Q: An aspartate in a target loop faces three arginines of an antibody Fv. The target is a DUF1801 domain-containing protein from Desulfotomaculum sp.

Its sequence: MYTKLIIDTLETLNTFDQIVVQIDQISSELRGRYMIFKARVLLLDGTNLRIYRAWKDGLEVVYNYYWLDQNNQLIIGWDNSHEVKGISTSPHHKHMGKQNIRVASDEITLANILNVIRDKILKS

The starting Fv: VH: EVQLVESGGGLVQPDGSLRLSCAVSGYSIDDSALWNWIRQTPGKGLEWVASVRSRRPPAYNPSVKGRITISRDGSKNTFYLQMNSLRAEDTAVYYCAKSTGGFVSGRFDVWGQGTLVTVSS VL: DIQLTQSPSSLSASVGDRVTITCRASKSNSSDLRFFLNWYQQKPGRAPKLLIYAADLLQSGVPSRFSGSGSGTDFTLTISSLQPEDFATYYCQQYNYPKFTFGQGTKVEIK

The two are predicted to dock like this:
Amino acid sequence: MYTKLIIDTLETLNTFDQIVVQIDQISSELRGRYMIFKARVLLLDGTNLRIYRAWKDGLEVVYNYYWLDQNNQLIIGWDNSHEVKGISTSPHHKHMGKQNIRVASDEITLANILNVIRDKILKS
Amino acid sequence: EVQLVESGGGLVQPDGSLRLSCAVSGYSIDDSALWNWIRQTPGKGLEWVASVRSRRPPAYNPSVKGRITISRDGSKNTFYLQMNSLRAEDTAVYYCAKSTGGFVSGRFDVWGQGTLVTVSS
Amino acid sequence: DIQLTQSPSSLSASVGDRVTITCRASKSNSSDLRFFLNWYQQKPGRAPKLLIYAADLLQSGVPSRFSGSGSGTDFTLTISSLQPEDFATYYCQQYNYPKFTFGQGTKVEIK
């Protein structure tokens, strides 16, 4: 059951092999009724994407997708792990730049987030 | 439906050369999959030989050290195994196989039926 | 490099028996190996057929009597009630980019 959800995550990453160089630090852990998945994605430009996903009873309840530069400083972070006052998509929001500024985001799927990253990498 | 068909097997003298072909239908070899050669002998069982995909260098089993080259031709939707300096231990059934892209379980989900290569004097 | 050792190398069983085959990896890496551990069935004169991928996911079209489990370095293929068509050789296989490794196989024979 949870294995399929994790494999689907990896399959999504595989469809972005134009920018995905390697995936490592893949782990999963069952904590009570929660399945937790983590991975590090190395990208073509030397940046990396840190993935955290959690499911409860097969339903996604938490995601964190943090795009980091070569010094592991935040470029853009997407998550739903806490409420953000005044953002219409709360709990869905993203973090912008080194100031960690939180803004509304409709980029709530891994594929949408990867499209954003791919467009930014290939535009440079 | 994805199908793989090997050809080019047969009897070869020691130190000879042979080129195997794998014709692919129902999927473009330029898409995001790995294209593989796997061989099987009674003594060693199943042994991965080489893999190729678009946008990445080929990968090889160390056991075939510079004697074997995998390549592909997108215009023919076909990939190849060039084998040189053949030895008795290269006698095997050679399968071509598709694996899902390089970051998913590494499963061989589609196989050809195999082609026999026999190296004899 | 990761080596896979299957146990047993062969077994004899009757139709209806529960069959268990193990696959042990020589080491783990920084990533969880179970997502890259797959099982195949092979009958004489035929290509291998994928049964289980990512340790426990059933391939489309494979009967539900086949199941897989395991984590870390120890993995198991189970046939809950052996059928006449299940007498074959079974292989585990792992992927550690860019290399693939197979276990030596387990032959399941009629008792």
């Amino acid at each position: 059951m949870y294995t399929k959800l994790i494999i689907d995550t990896l399959e999504t990453l595989n469809t972005f092999d134009q920018i995905v160089v390697q995936i490592d630090q893949i782990s999963s852990e069952l904590r009570g009724r929660y399945m937790i998945f983590k991975a590090r994605v190395l990208l073509l430009d030397g940046t990396n994407l840190r993935i955290y996903r959690a499911w409860k009873d097969g339903l996604e309840v938490v995601y964190n997708y943090y795009w980091l530069d070569q010094n592991n400083q935040l470029i853009i972070g997407w998550d739903n792990s806490h409420e953000v006052k005044g953002i219409s998509t709360s709990p869905h929001h993203k973090h912008m730049g080194k100031q960690n500024i939180r803004v509304a985001s409709d980029e709530i799927t891994l594929a949408n987030i990867l499209n954003v990253i791919r467009d930014k990498i290939l535009k440079s | 439906e994805v199908q793989l068909v090997e050809s080019g097997g047969g009897l070869v003298q020691p130190d000879g050369s042979l080129r195997l072909s794998c014709a692919v239908s129902g999927y473009s070899i330029d898409d995001s999959a790995l294209w593989n050669w796997i061989r099987q002998t009674p003594g060693k069982g199943l042994e991965w030989v080489a893999s190729v995909r678009s946008r990445r260098p080929p990968a090889y089993n160390p056991s075939v050290k510079g004697r074997i080259t995998i390549s592909r031709d997108g215009s023919k939707n076909t990939f190849y195994l060039q084998m040189n300096s053949l030895r008795a231990e290269d006698t095997a059934v050679y399968y071509c196989a598709k694996s899902t892209g390089g970051f998913v379980s590494g499963r061989f989900d589609v196989w050809g039926q195999g082609t026999l290569v026999t190296v004899s004097s | 490099d990761i080596q896979l050792t299957q146990s047993p190398s062969s077994l004899s069983a009757s139709v209806g028996d529960r069959v268990t085959i193990t696959c042990r990896a020589s080491k783990s890496n920084s990533s969880d190996l179970r997502f890259f551990l797959n099982w195949y069935q092979q009958k004489p004169g035929r290509a291998p057929k994928l049964l289980i991928y990512a340790a426990d996911l059933l391939q489309s079209g494979v009967p539900s009597r086949f199941s897989g489990s395991g984590s870390g370095t120890d993995f198991t293929l189970t046939i809950s009630s052996l059928q006449p068509e299940d007498f074959a050789t079974y292989y585990c296989q792992q992927y550690n980019y860019p290399k693939f490794t197979f276990g030596q196989g387990t032959k399941v024979e009629i008792k």

How do they meet?

A: That aspartate is target D17. Numbering runs sequentially along each chain; HC and LC mark the antibody's heavy and light chains, and unprefixed residues are the target's. HC R53 and HC R55 form salt bridges with D17, while HC F103 lies against N14, D17 and V20 through I23. The LC covers the helix around I7 and the stretch from Q25 to S28. All structures and binding effects here are computed predictions, not laboratory measurements. Each round starts from the parent, the best design so far.

Q: Are HC F103Y, LC S31T and LC F35D likely to reinforce the interaction?

A: No, they are predicted to undermine it severely. The complex has no reliable placement, so the new contacts are unknown. Putting a charge where LC F35 meets I6, I7 and I26 is a plausible cause, though the swaps are not separated.

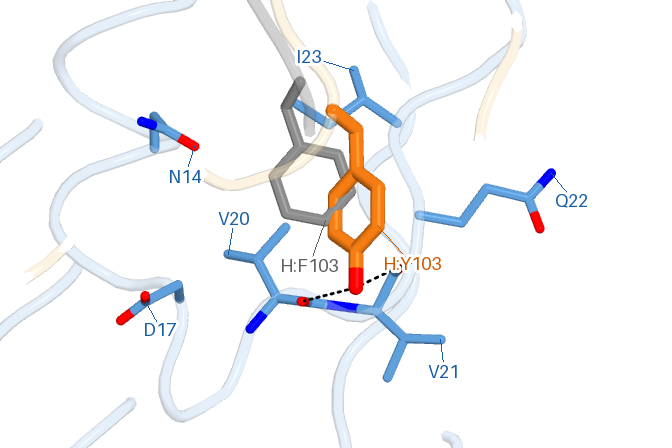
HC F103Y near target N14, D17 and V20 through I23, with the old side chain gray, the new orange and the target blue. Here and below, any dashes link polar atoms that lie close in one sampled model; the text counts only contacts that most of the models share.

Q: What do HC R53H, LC Y53Q and LC L57K do to binding?

A: They impair predicted binding. HC H53 trades the D17 salt bridge for a hydrogen bond, LC K57 keeps I7 but loses T3 and K4, and LC Q53 stays peripheral. Lost charge pairing and thinner packing may both contribute.

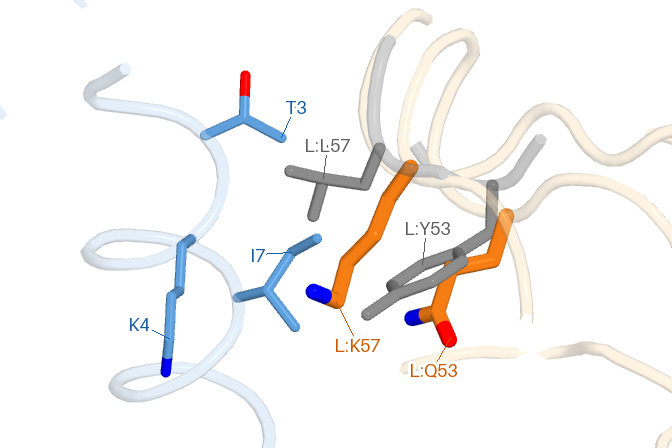
LC L57K and LC Y53Q beside target T3, K4 and I7.

Q: Gain, loss or no change from LC F35W?

A: A large predicted loss. Tryptophan keeps T3, I6 and S28 but gives up I7 and I26. Its double ring probably fits poorly between helix and loop.

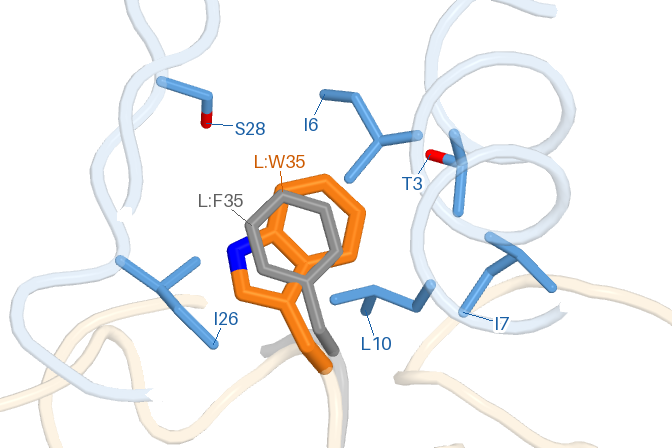
LC F35W among target T3, I6, I7, I26 and S28.

Q: Does the variant with HC G102A, HC F103Y and LC F35G lose or gain affinity?

A: It loses predicted affinity heavily, and no dependable binding geometry emerges. Glycine removes the LC ring from the target's isoleucines, a likely cost, but either HC swap could add to it.

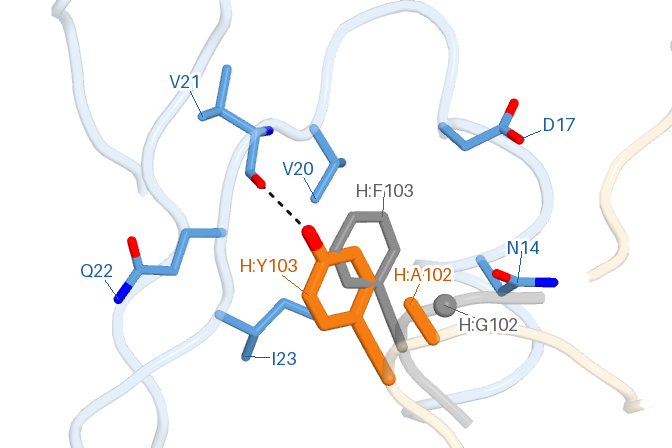
HC F103Y and HC G102A near target N14, D17 and V20 through I23.

Q: Does HC G101L enhance binding?

A: No, it reduces modelled binding. Glycine only grazes N14, whereas leucine rests against N14 and D17, and HC S32 gains a hydrogen bond to D17. These added contacts do not explain the loss.

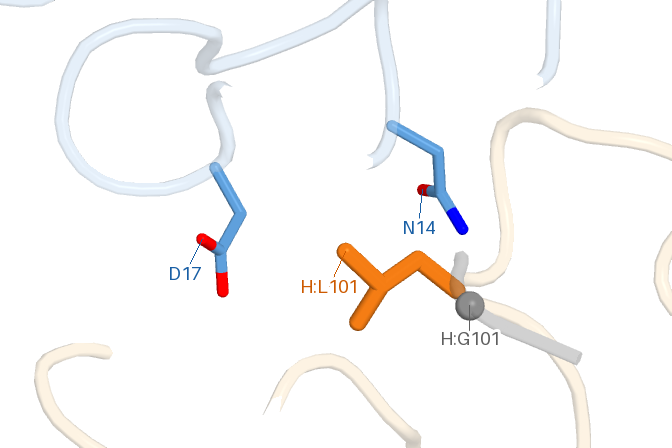
HC G101L beside target N14 and D17.

Q: Do HC F103D, HC V104N and LC F35A bring stronger binding than the parent's?

A: No, predicted binding weakens greatly, with no trustworthy arrangement to inspect. Both rings disappear and the valine beside E11 and N14 turns polar, presumably stripping away too much nonpolar packing.

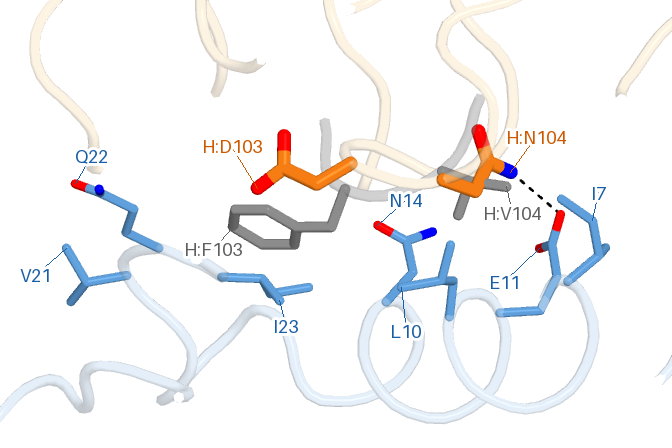
HC F103D and HC V104N near target E11, N14 and V21 through I23.

Q: Are HC G102L and HC V104R likely to reinforce the interaction?

A: No, it is expected to suffer badly. HC L102 retains the backbone hydrogen bond to N14, HC R104 still meets E11 and N14, and new contacts appear elsewhere. The contacts leave this unexplained, though the extra bulk may strain the loop.

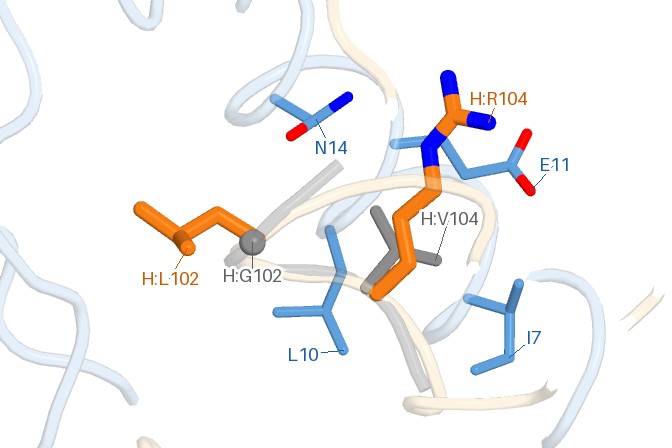
HC V104R and HC G102L beside target I7, L10, E11 and N14.

Q: What does HC V104A do to binding?

A: It leaves predicted binding about unchanged, so the parent stays. Valine packs against E11 and N14, which alanine hardly reaches, and the HC R55 salt bridge drops out. Neither appears essential.

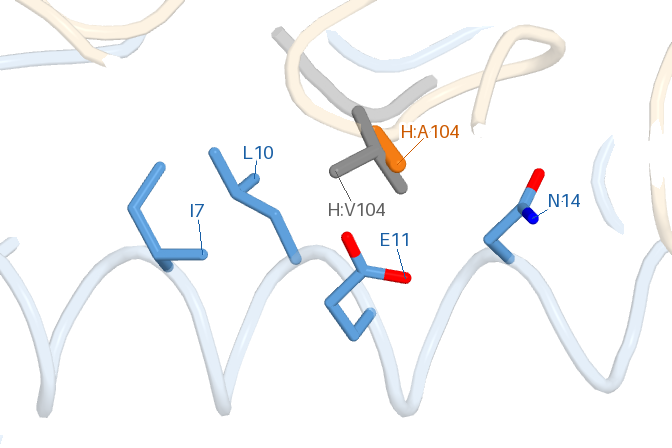
HC V104A facing target I7, L10, E11 and N14.

Q: Gain, loss or no change from LC Y53R?

A: A predicted loss. This framework tyrosine skims K4 and I7, while arginine forms a salt bridge with E11. Despite other added contacts, HC R55 loses its D17 bridge and HC F103 its packing against N14 and V20, which may outweigh the gains.

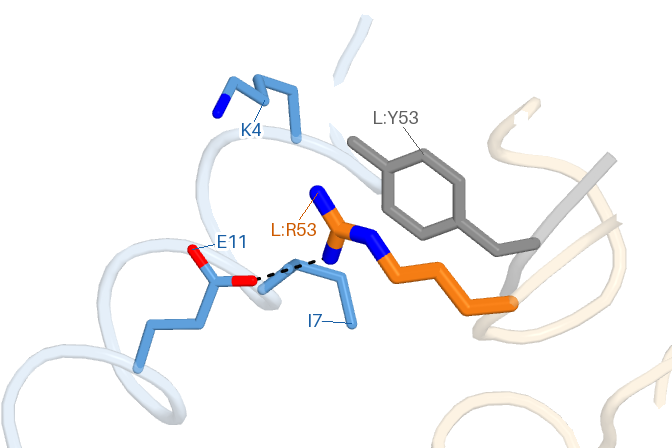
LC Y53R near target K4, I7 and E11.

Q: Does LC L57A lose or gain affinity?

A: It loses computed affinity. Leucine covers T3, K4 and I7; alanine makes no lasting contact, and LC F35 slips off T3. The methyl group seems too short to reach the helix.

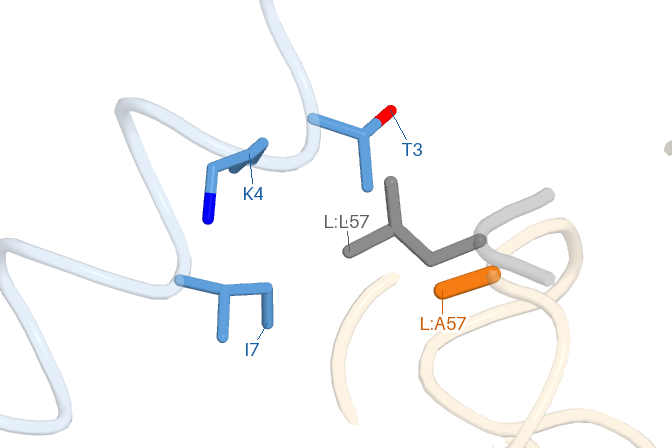
LC L57A beside target T3, K4 and I7.

Q: Do HC V104Q, LC R34L and LC F35M enhance binding?

A: No, they sharply reduce predicted binding, and the docking becomes uncertain. Flexible methionine may be a poor substitute for a flat ring against I6 and I7, but its effect cannot be singled out.

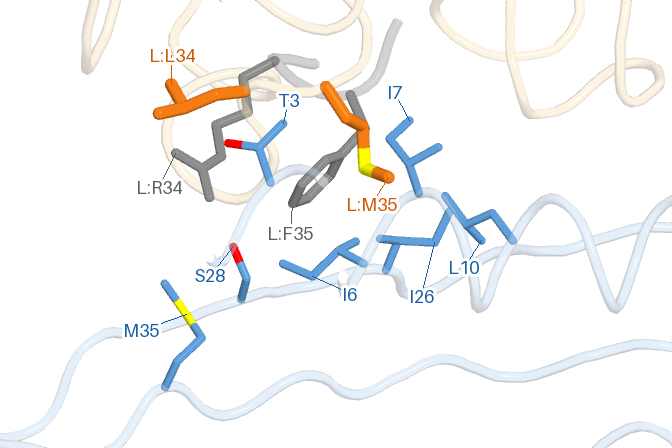
LC F35M and LC R34L among target T3, I6, I7, I26 and S28.

Q: Do HC R53K, LC F35P and LC L57A bring stronger binding?

A: No, modelled binding is far weaker. HC K53 preserves the D17 bridge, but LC P35 touches only I6, LC A57 loses the helix, and HC F103 leaves Q22 and I23. The lost packing is the likelier cause.

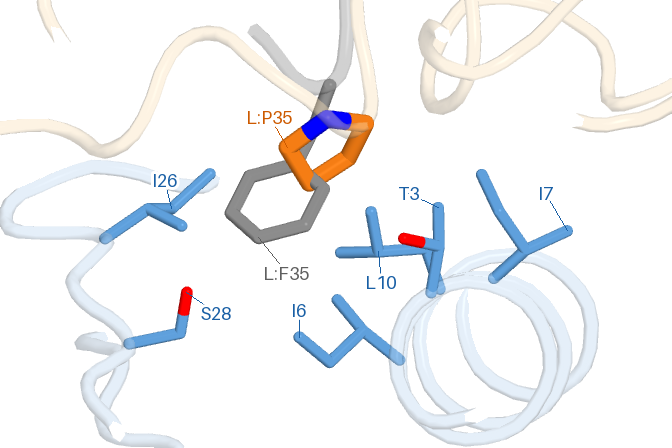
LC F35P near target T3, I6, I7, I26 and S28.

Q: Are HC V104A, LC D32N and LC D56S likely to reinforce the interaction?

A: No, it is predicted to stay much as it is, and the starting design remains the parent. HC A104 keeps E11, LC N32 exchanges a backbone hydrogen bond with I26 for packing there and a bond to S28, and LC S56 nearly lets go of T3. Gains and losses may cancel.

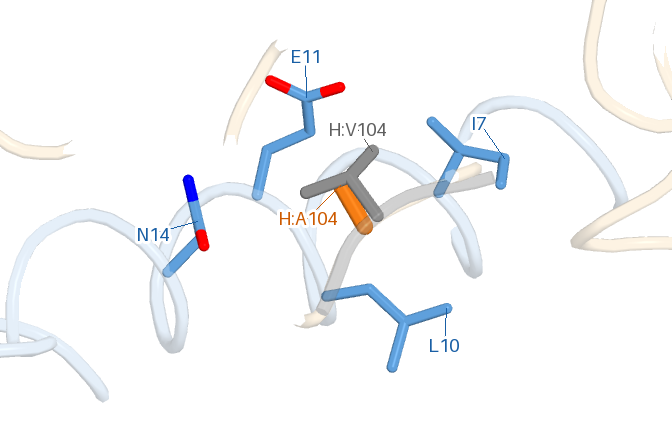
HC V104A near target I7, L10, E11 and N14.

Q: What does LC R34K do to binding?

A: It enhances predicted binding and enters the parent. Arginine only brushes T3 and S28, whereas lysine lies against T3 and hydrogen-bonds to it. The charge is the same, so the smaller tip probably fits better at the start of the helix.

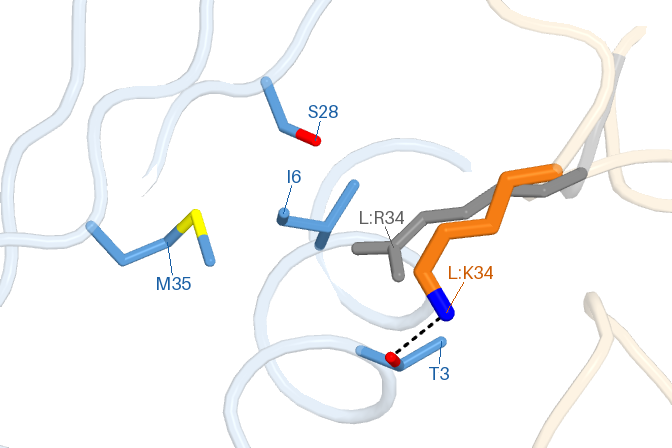
LC R34K beside target T3, I6 and S28.

Q: Gain, loss or no change from HC F103Y alone?

A: A predicted loss, so phenylalanine stays. Both rings lie along V20 through I23, and tyrosine adds a hydrogen bond to the V21 backbone. That bond may not repay the cost of taking the hydroxyl out of water.

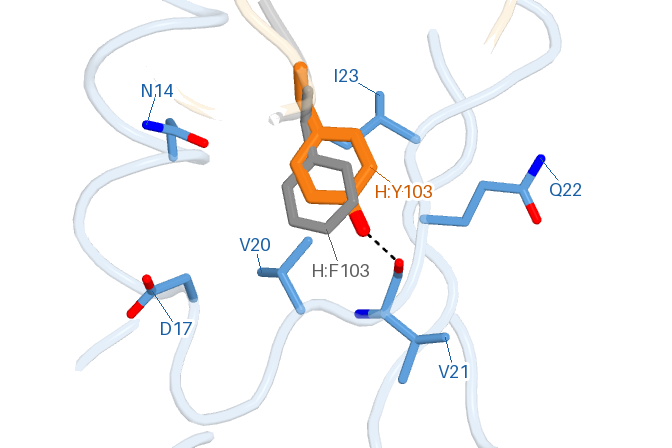
HC F103Y alongside target N14, D17 and V20 through I23.

Q: Does the variant with HC R53K, LC S31N and LC F35Y lose or gain affinity?

A: It gains predicted affinity, and all three carry forward. HC K53 keeps the D17 bridge. LC N31 retains bonds to the Q25 and I26 backbone and reaches D24. LC Y35 trades I26 for L10 and hydrogen-bonds to S28, as LC D32 now does. Together these may outweigh the lost HC R55 bridge and HC G102 bond to N14, but no single swap can take the credit.

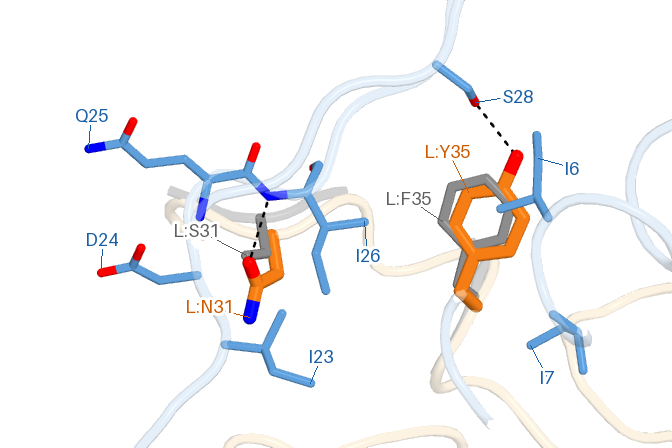
LC F35Y and LC S31N near target I6, I7, D24 through I26, and S28.

Q: Do HC S32R and HC G102N enhance binding?

A: Yes, they enhance modelled binding, and both are kept. HC S32 scarcely meets N14 and D17, while arginine settles against T15. HC N102 restores the backbone bond to N14, HC T100 adds another, and HC V104 regains E11 and N14. The pair may seat the loop better at the helix end.

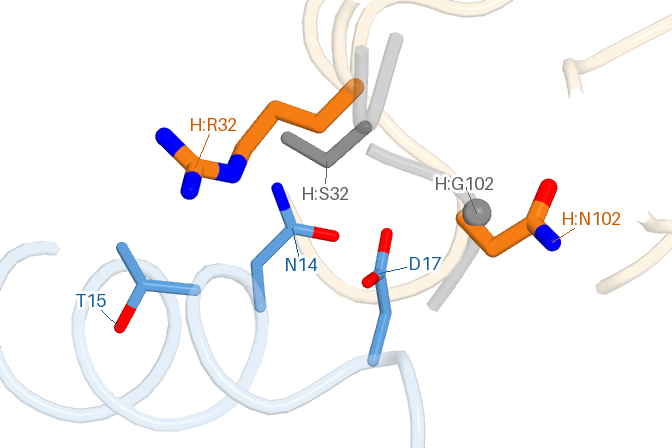
HC S32R and HC G102N beside target N14, T15 and D17.

Q: Which design comes out best overall?

A: The one carrying HC S32R, HC R53K, HC G102N, LC S31N, LC R34K and LC F35Y. It is predicted to bind far better than the start, with a confidently modelled interface.

Its sequence: VH: EVQLVESGGGLVQPDGSLRLSCAVSGYSIDDRALWNWIRQTPGKGLEWVASVKSRRPPAYNPSVKGRITISRDGSKNTFYLQMNSLRAEDTAVYYCAKSTGNFVSGRFDVWGQGTLVTVSS VL: DIQLTQSPSSLSASVGDRVTITCRASKSNSNDLKYFLNWYQQKPGRAPKLLIYAADLLQSGVPSRFSGSGSGTDFTLTISSLQPEDFATYYCQQYNYPKFTFGQGTKVEIK

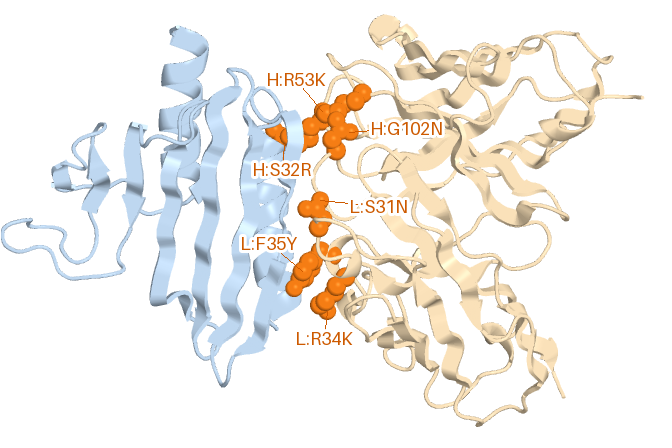
The final complex, with the target pale blue, the binder pale orange and the changed side chains as orange spheres.

Q: What does this target want from a binder?

A: The predictions favor two aromatic anchors: phenylalanine at HC 103 along V20 through I23, and a single ring at LC 35 against I6 and I7, where tyrosine can also bond to S28. At the start of the helix they favor leucine at LC 57 and lysine at LC 34.

Around these, the favored design pairs HC K53 with D17 and HC R107 with E11, sets HC R32 against T15, bonds LC N31 to the target backbone, and offers N14 the backbone around HC N102. HC 104 tolerates valine or alanine.

The predictions argue against tryptophan at LC 35, tyrosine at HC 103, leucine at HC 101, arginine at LC 53 and alanine at LC 57. Every combination lacking an aromatic ring at LC 35 fares far worse, as does HC G102L paired with HC V104R. An extra hydrogen bond or salt bridge does not by itself mean stronger predicted binding.